# A helical minibinder against ribosome-recycling factor

The target is ribosome-recycling factor from Nitratiruptor sp., a protein that helps disassemble ribosomes after translation. The site is a long helical surface rich in lysine and arginine, interspersed with acidic and a few hydrophobic residues.

Target sequence: MELNEIYEYARDHMQKSLDVLKKDFNTLRTGRVTTAVVENIKVDYYGAPTPLNQAASVVAADATTIVISPWDKSLLGEIERAIQEANIGVNPNNDGDQIKLFFPPMTVEQREAEAKKAKQFGEKAKIAIRNVRRDANDKIKKLFKDKAITEDEEKRGLEEVQKITDEFIKKVDDLVKQKEQEIMKV

Starting binder, 69 residues: SEKISELKRSLKRANAEAEEAAMALVALYISGEITEEQYDEVHAELDKSFNDIQEMINIADAIERALNQ

Predicted starting complex, target first:
């Protein structure tokens, strides 16, 4: 493996760490309710546990309201019970045609708590990035030990890996800051 | 030598301890026990420490090679 291949290895794996961070961000509340809050709920559909989205239309009607419209209105009772048992923090409103979930807006304190979780995910991403740096540095040191590169090339290689690391650490910081601002936005 | 190998293992343990400290710092911030300003101040020093530990490991590797010649 040559130096340029090691740099590409570092960039590729550090980019994967950023992609995991972005996926982790999707678990955070942003003040706008999504259908993900009921995604894992299963209803008893004629004796078979069935995902809610297969038994009903589930849409976010606005930032704080989810509307569940069952394909078969006879399922309203089972859907209501399944939601109550899931203990998602709101009581379903069953009007005989649809079930509506009214979520209270996030308080400033709740937004601050979610924004702090973004920093936690950011720290995990930085740990992963520094692990990639260690692996890349070990590869460069092996090239020198095997006499494939000079001592001067090893020094420049370690400096280049550090530069790549600093770039990706900054990208983590920027992504966390952007997510925190999104969460705090009213 | 065995002494230089022990130094390198000690530096790797120091890096692992610094990572644990970073996670504990985040936990203090999440709990509300520290402010964002206090979090940022300590975290900046931890970031510097990670880089310094890596540089010390690189230097230790160079010393080991010189001793084995």
């Amino acid at each position: 493996m040559e130096l340029n291949e090691i740099y590409e290895y570092a960039r590729d794996h550090m980019q994967k760490s950023l992609d995991v961070l972005k996926k982790d961000f999707n678990t955070l509340r942003t003040g706008r309710v999504t259908t993900a809050v009921v995604e894992n709920i299963k209803v008893d559909y004629y004796g078979a546990p069935t995902p809610l989205n297969q038994a009903a239309s589930v849409v976010a009607a606005d930032a704080t309201t989810i509307v569940i419209s069952p394909w078969d209105k006879s399922l309203l009772g089972e859907i209501e019970r399944a939601i109550q048992e899931a203990n998602i923090g709101v009581n379903p409103n069953n009007d005989g045609d649809q079930i509506k979930l009214f979520f209270p807006p996030m308080t400033v304190e709740q937004r601050e708590a979610e924004a702090k979780k973004a920093k936690q995910f950011g720290e995990k991403a930085k740990i992963a990035i520094r692990n990639v740096r260690r692996d890349a540095n070990d590869k460069i040191k092996k090239l020198f030990k095997d006499k494939a590169i000079t001592e001067d090339e090893e020094k420049r290689g370690l400096e280049e890996v550090q530069k790549i690391t600093d770039e990706f650490i900054k990208k983590v910081d920027d992504l966390v800051k952007q997510k925190e601002q999104e969460i705090m936005k009213v | 030598s065995e002494k230089i190998s022990e130094l390198k293992r000690s530096l790797k343990r120091a890096n692992a301890e610094a990572e644990e400290a970073a996670m504990a710092l985040v936990a203090l911030y999440i709990s509300g026990e520290i402010t964002e300003e206090q979090y940022d101040e300590v975290h900046a020093e931890l970031d510097k420490s990670f880089n310094d530990i890596q540089e010390m490991i690189n230097i230790a590797d160079a010393i080991e090679r010189a001793l084995n010649q």

All structures here, and every gain, loss or lack of effect, are computed estimates rather than measurements. Each design is built from and compared with the parent sequence, meaning the best one so far. Mutations always refer to the binder.

## Helix 2 and the central arginines

D47Y/Q54S changes the binder's helix 2, where D47 forms salt bridges with target K126 and R130, and Q54 rests against target R133. The design underperforms the starting sequence in silico. No reliable binding mode emerges. Losing the acid beside this basic patch is a plausible cause, although the two mutations are not separated.

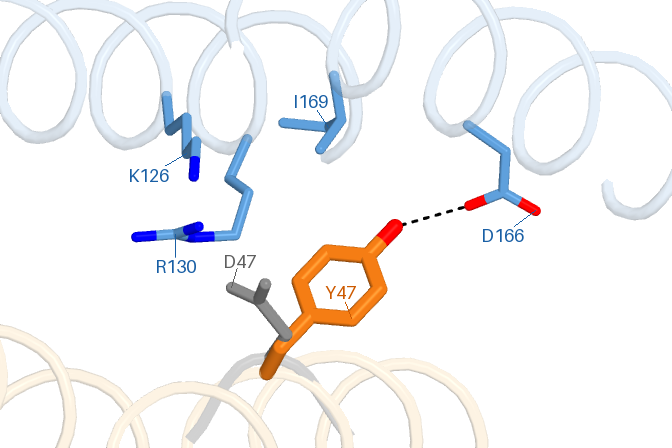
D47Y near target K126 and R130, with the old side chain gray, the new one orange and target residues blue. The close-ups each come from a single predicted structure, whose polar contacts are dashed; only those that persist from model to model count as bonds in the text.

Q54D alone replaces the glutamine lying against target R133 with a shorter, acidic residue. It underperforms in silico, and the binder cannot be placed with confidence. Negative charge near an arginine is apparently not enough, and glutamine's reach may matter more.

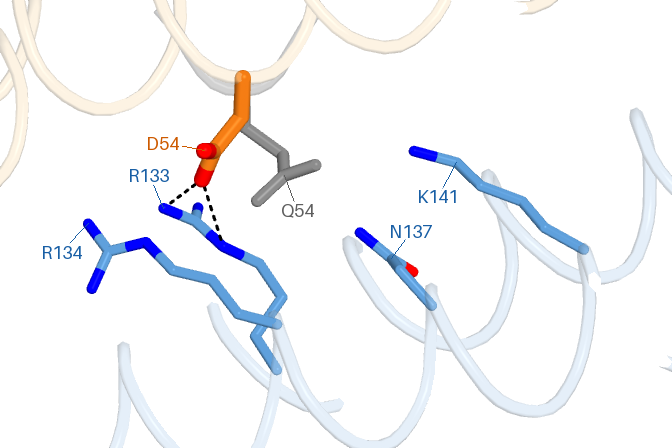
Q54D with target R133, R134, N137 and K141.

In N51D/E64D, the original N51 hydrogen-bonds to target R133 and Q162, while E64 has no lasting contact. The pair outperforms the parent sequence in silico and is carried forward. Binder D51 forms a salt bridge with target R133, despite lying near target D166, and binder V26 gains contact with target K119. Since D64 stays out of contact, the new charge pair is the likelier explanation.

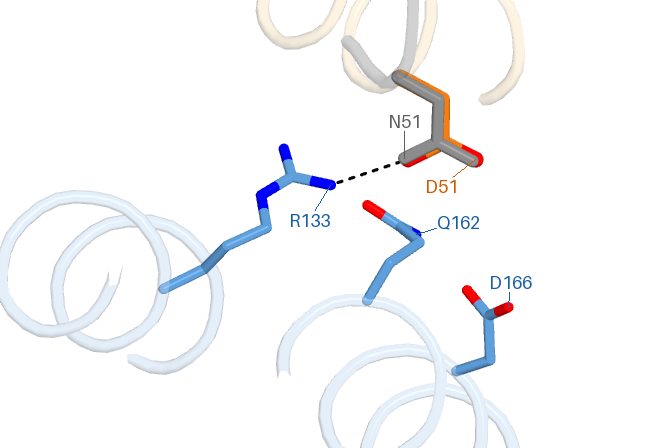
N51D with target R133, Q162 and D166.

## The end of helix 1 and the loop

Y29F/I30L/Q54M/N58D alters both contacting helices. Binder Y29 lies against target K116 and K119, with a backbone hydrogen bond to the former, and I30 meets target K116 and Q120. Binder Q54 touches target R133, while N58 hydrogen-bonds to target K141 and touches L158. In silico, the design underperforms by a wide margin. Without a dependable model of the complex, the loss cannot be traced to any one mutation.

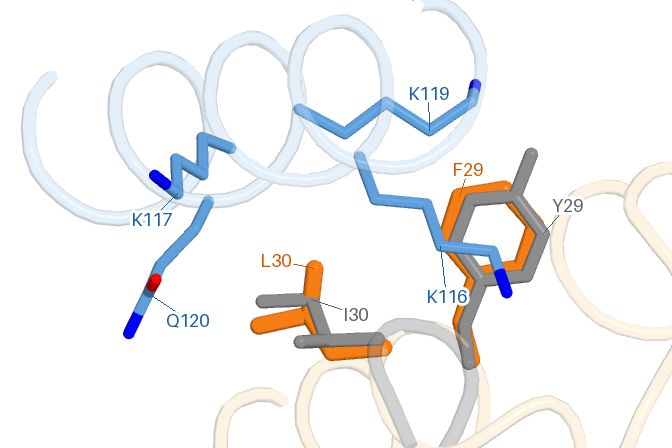
Y29F/I30L with target K116, K117, K119 and Q120.

G32E/D47W replaces a loop glycine that grazes target K116, along with the aspartate that pairs with target K126 and R130 near the acidic E123. This combination strongly underperforms in silico and yields no credible placement. A bulky aromatic at position 47 again removes a complementary charge, though losing glycine's flexibility could also strain the loop.

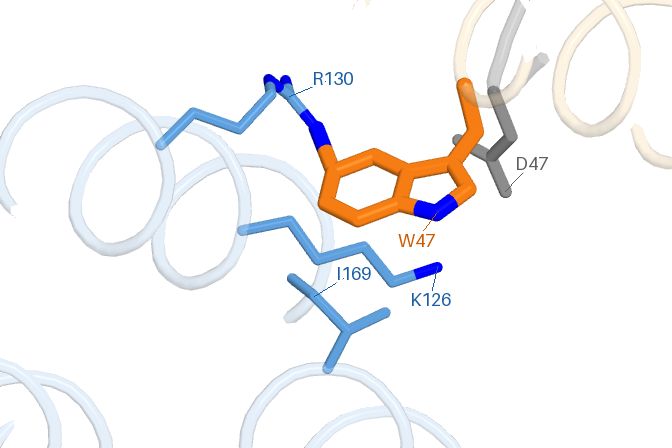
D47W with target K126, R130 and I169.

## Around target E123

H43S shortens a helix 2 residue that hydrogen-bonds to target E123. The design greatly outperforms the parent sequence in silico, so S43 is kept. Serine preserves the hydrogen bond, and binder Y39 now bonds to the same glutamate, while binder A22 and M23 lose their packing against it. Binder F50 also gains a backbone hydrogen bond with target R133. Removing the imidazole ring may let the helix settle into a better fit.

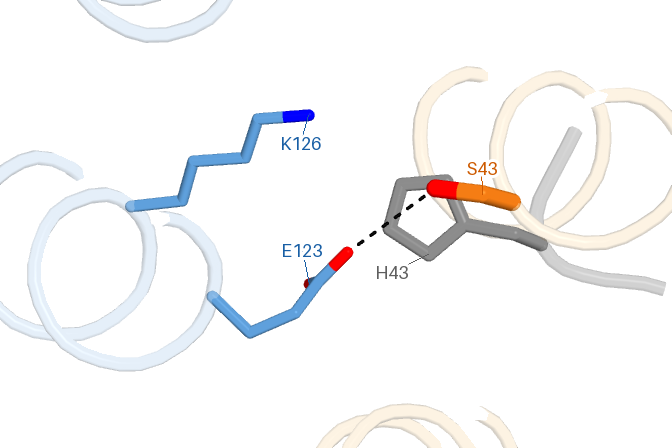
H43S with target E123 and K126.

V26A/D47Q trims a helix 1 valine touching target K119 and Q120, and neutralizes the aspartate paired with target K126 and R130 near E123 and D173. The result falls far behind, underperforming in silico. A26 reaches only target Q120, Q47 makes just a hydrogen bond to target R130, and binder S43 loses its bond to target E123. Relief from the neighbouring acids does not appear to repay the lost salt bridges and packing.

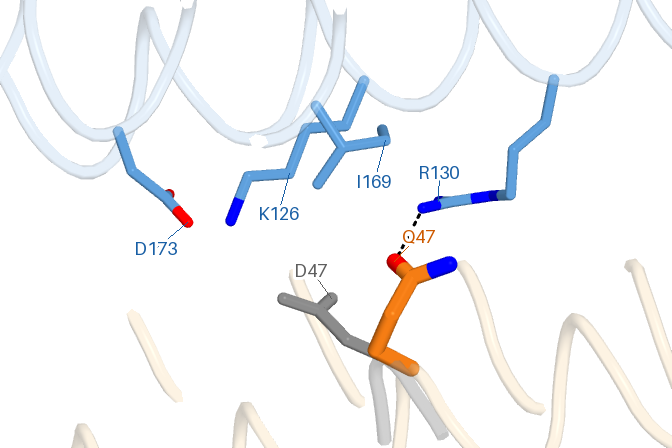
D47Q with target K126, R130, I169 and D173.

## Along both contacting helices

I4L/I30N/Q54F/N58D changes the noncontacting I4 together with I30, which touches target K116 and Q120, Q54, which touches target R133, and N58, which engages target K141 and L158. It underperforms heavily in silico. F54 lies against target R133 and R134, and D58 forms a salt bridge with target K141 but no longer meets L158. N30 retains only target K116, and binder Y29 loses its backbone hydrogen bond. These losses may outweigh the added contacts.

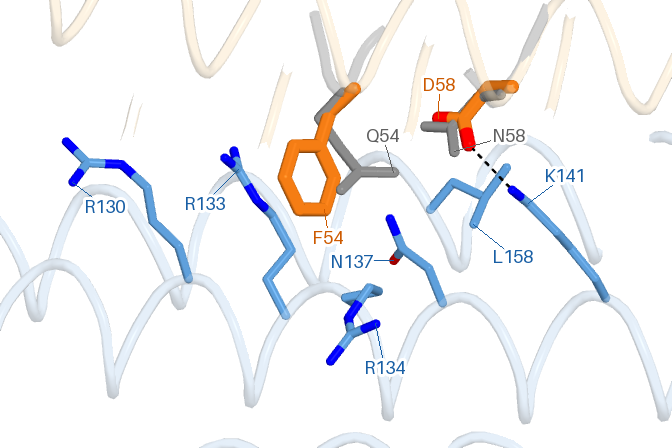
Q54F/N58D with target R133, R134, K141 and L158.

M23I/F50M/N58S/D61E spans much of the site. In the parent sequence, M23 covers target K124 and I127, F50 contacts target R130 and R133, and N58 and D61 hold target K141 by a hydrogen bond and a salt bridge, respectively. The design markedly underperforms in silico. Its placement is too uncertain for contacts to explain why.

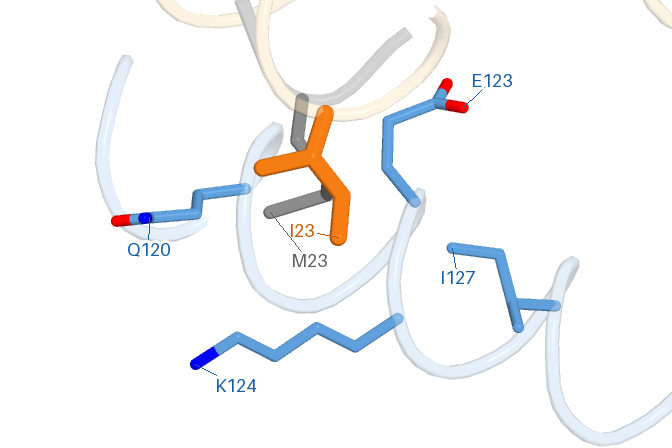
M23I with target Q120, E123, K124 and I127.

D47E/D51Q lengthens the acid paired with target K126 and R130, and neutralizes the one bonded to target R133 and Q162. In silico it underperforms substantially. E47 keeps target R130 and touches I169 but loses K126, while Q51 merely rests against target Q162. The hydrogen bonds at binder S43 and F50 also disappear. Both side-chain length and charge may matter in this stretch.

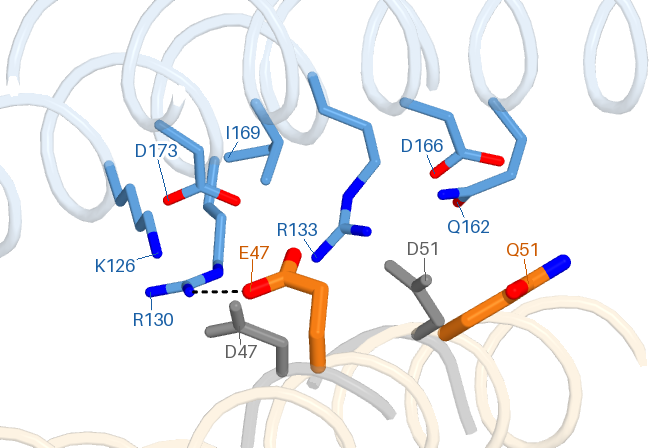
D47E/D51Q with target K126, R130, R133, Q162 and I169.

M23P/E36Y/F50W/I57F replaces M23, which lies on target K124 and I127, E36, which pairs with target K119, F50, which lies on target R130, and I57, which only brushes target K141. The design underperforms severely in silico, and the binder docks differently. P23 now meets target Q162 and Y36 meets target F144, K145 and E154, while W50 stays on target R130 and F57 has no persistent partner. Proline may distort helix 1, and the lost salt bridge could contribute.

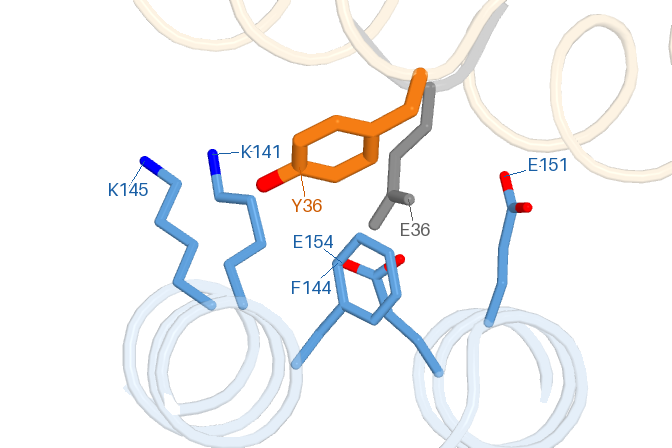
E36Y with target F144, K145 and E154, the old binder overlaid on the new pose.

## From target R134 to K141

K3L/N15D/E45L/F50A changes three residues without stable target contacts, plus F50, which rests on target R130 and shares a backbone hydrogen bond with R133. It outperforms the parent sequence in silico, and all four mutations are retained. A50 keeps those contacts, suggesting that the ring is dispensable. On helix 1, binder D15 and E19 now form salt bridges with target R134, and V26 gains contact with target E123. L3 and L45 remain out of contact. The new charge pairs are a plausible source of the gain, but no mutation is tested alone.

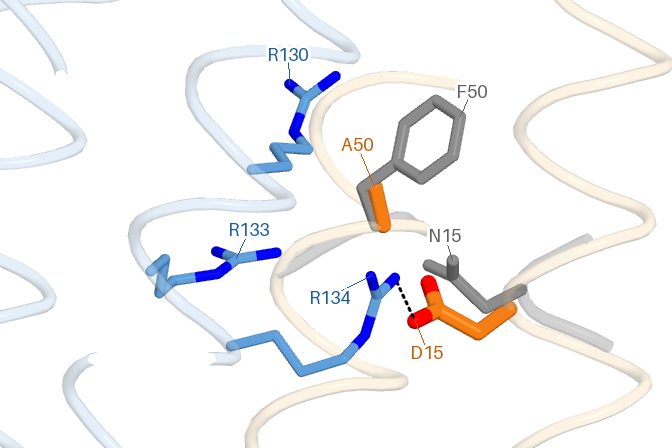
F50A/N15D with target R130, R133 and R134.

Y29K/E36D/A50K/Q54R shortens the acid paired with target K119 and adds positive charge at Y29, beside target K116 and K119, and at A50 and Q54, beside target R130 and R133. This design sharply underperforms in silico. The binder shifts, pairing K29 with target E123 and R54 with target D135 and D138, while D36 loses contact. K50 and R54 sit near target R134, whose salt bridges to binder D15 and E19 vanish. Repulsion from the basic surface probably contributes to the shift.

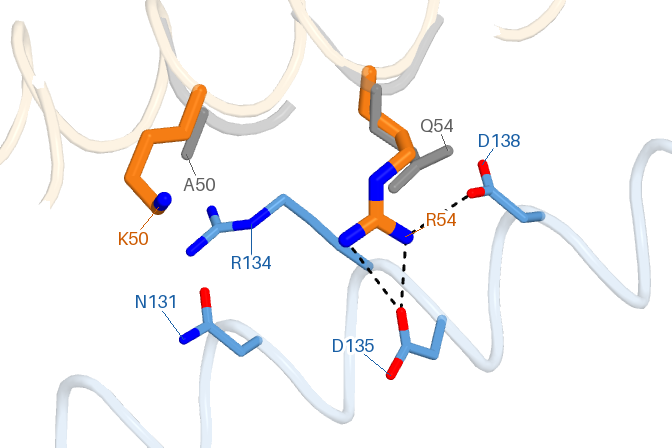
Q54R/A50K with target R134, D135 and D138, the old binder overlaid on the new pose.

E19W/N58F puts aromatics in place of E19, which touches target I127 and pairs with R134, and N58, which hydrogen-bonds to target K141 and touches L158. It underperforms by a large margin in silico, with no trustworthy docked structure. Lost polar interactions and added bulk are both possible causes.

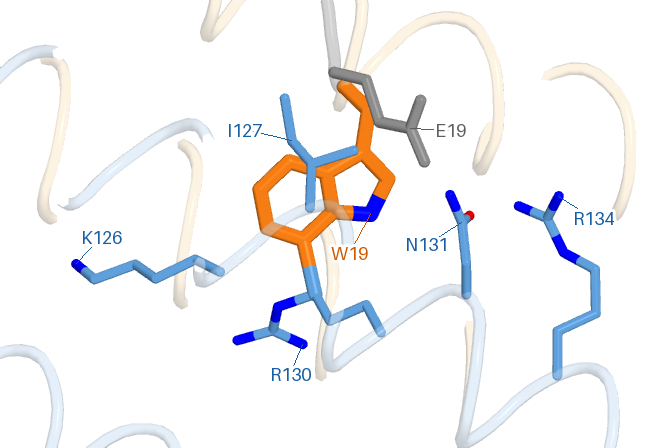
E19W with target I127, R130, N131 and R134.

D61Q neutralizes a helix 2 aspartate that lies against target K141 and forms a salt bridge with it. The mutant underperforms the parent sequence in silico. Q61 keeps the packing but offers a hydrogen bond instead, while binder D51 gains a salt bridge with target R130 and loses its bond to Q162. Target K141 seems to prefer a charged partner here.

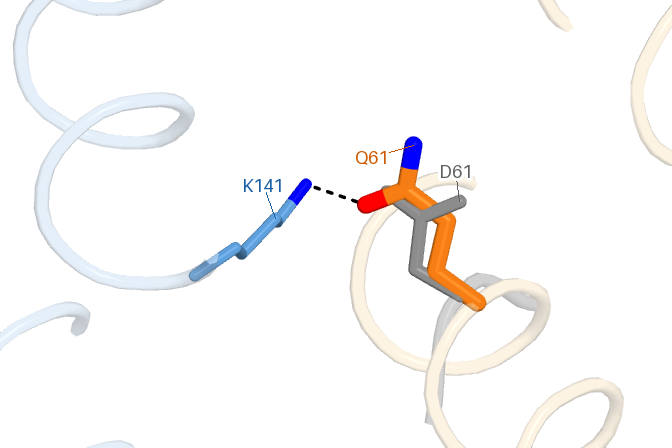
D61Q with target K141.

## The whole interface

The best design carries K3L/N15D/H43S/E45L/F50A/N51D/E64D. It far outperforms the starting binder in silico, and its interface is predicted with confidence.

Final sequence: SELISELKRSLKRADAEAEEAAMALVALYISGEITEEQYDEVSALLDKSADDIQEMINIADAIDRALNQ

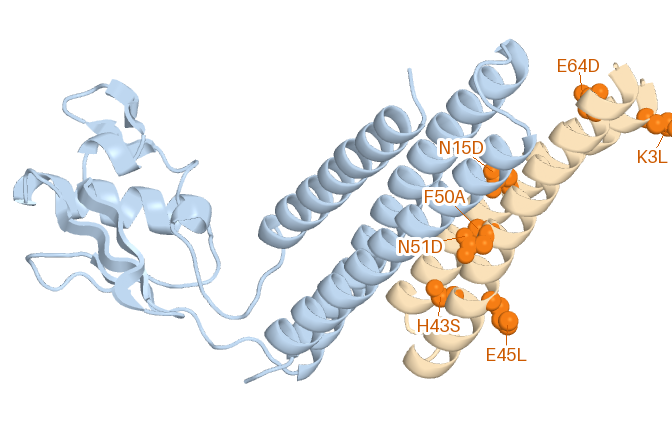
The final complex, with the target pale blue, the binder pale orange and side chains that differ from the start as orange spheres.

The predictions favor a binder with acids placed along the target's basic surface. Binder D15 and E19 face target R134, E36 and D40 face target K119, D47 faces target K126 and R130, D51 faces target R133, and D61 faces target K141. They also favor a small hydrogen-bonding residue, serine, at binder position 43 beside target E123, while alanine suffices at 50. Binder M23, V26, Y29 and I30 supply hydrophobic packing, and the neutral amides Q54 and N58 are best retained.

The predictions argue against shortening binder Q54 to aspartate or neutralizing D61. On the less direct evidence of combined mutations, they also discourage replacing D47, putting proline in helix 1, swapping polar contacts for large aromatics, and adding positive charge opposite the target's central arginines.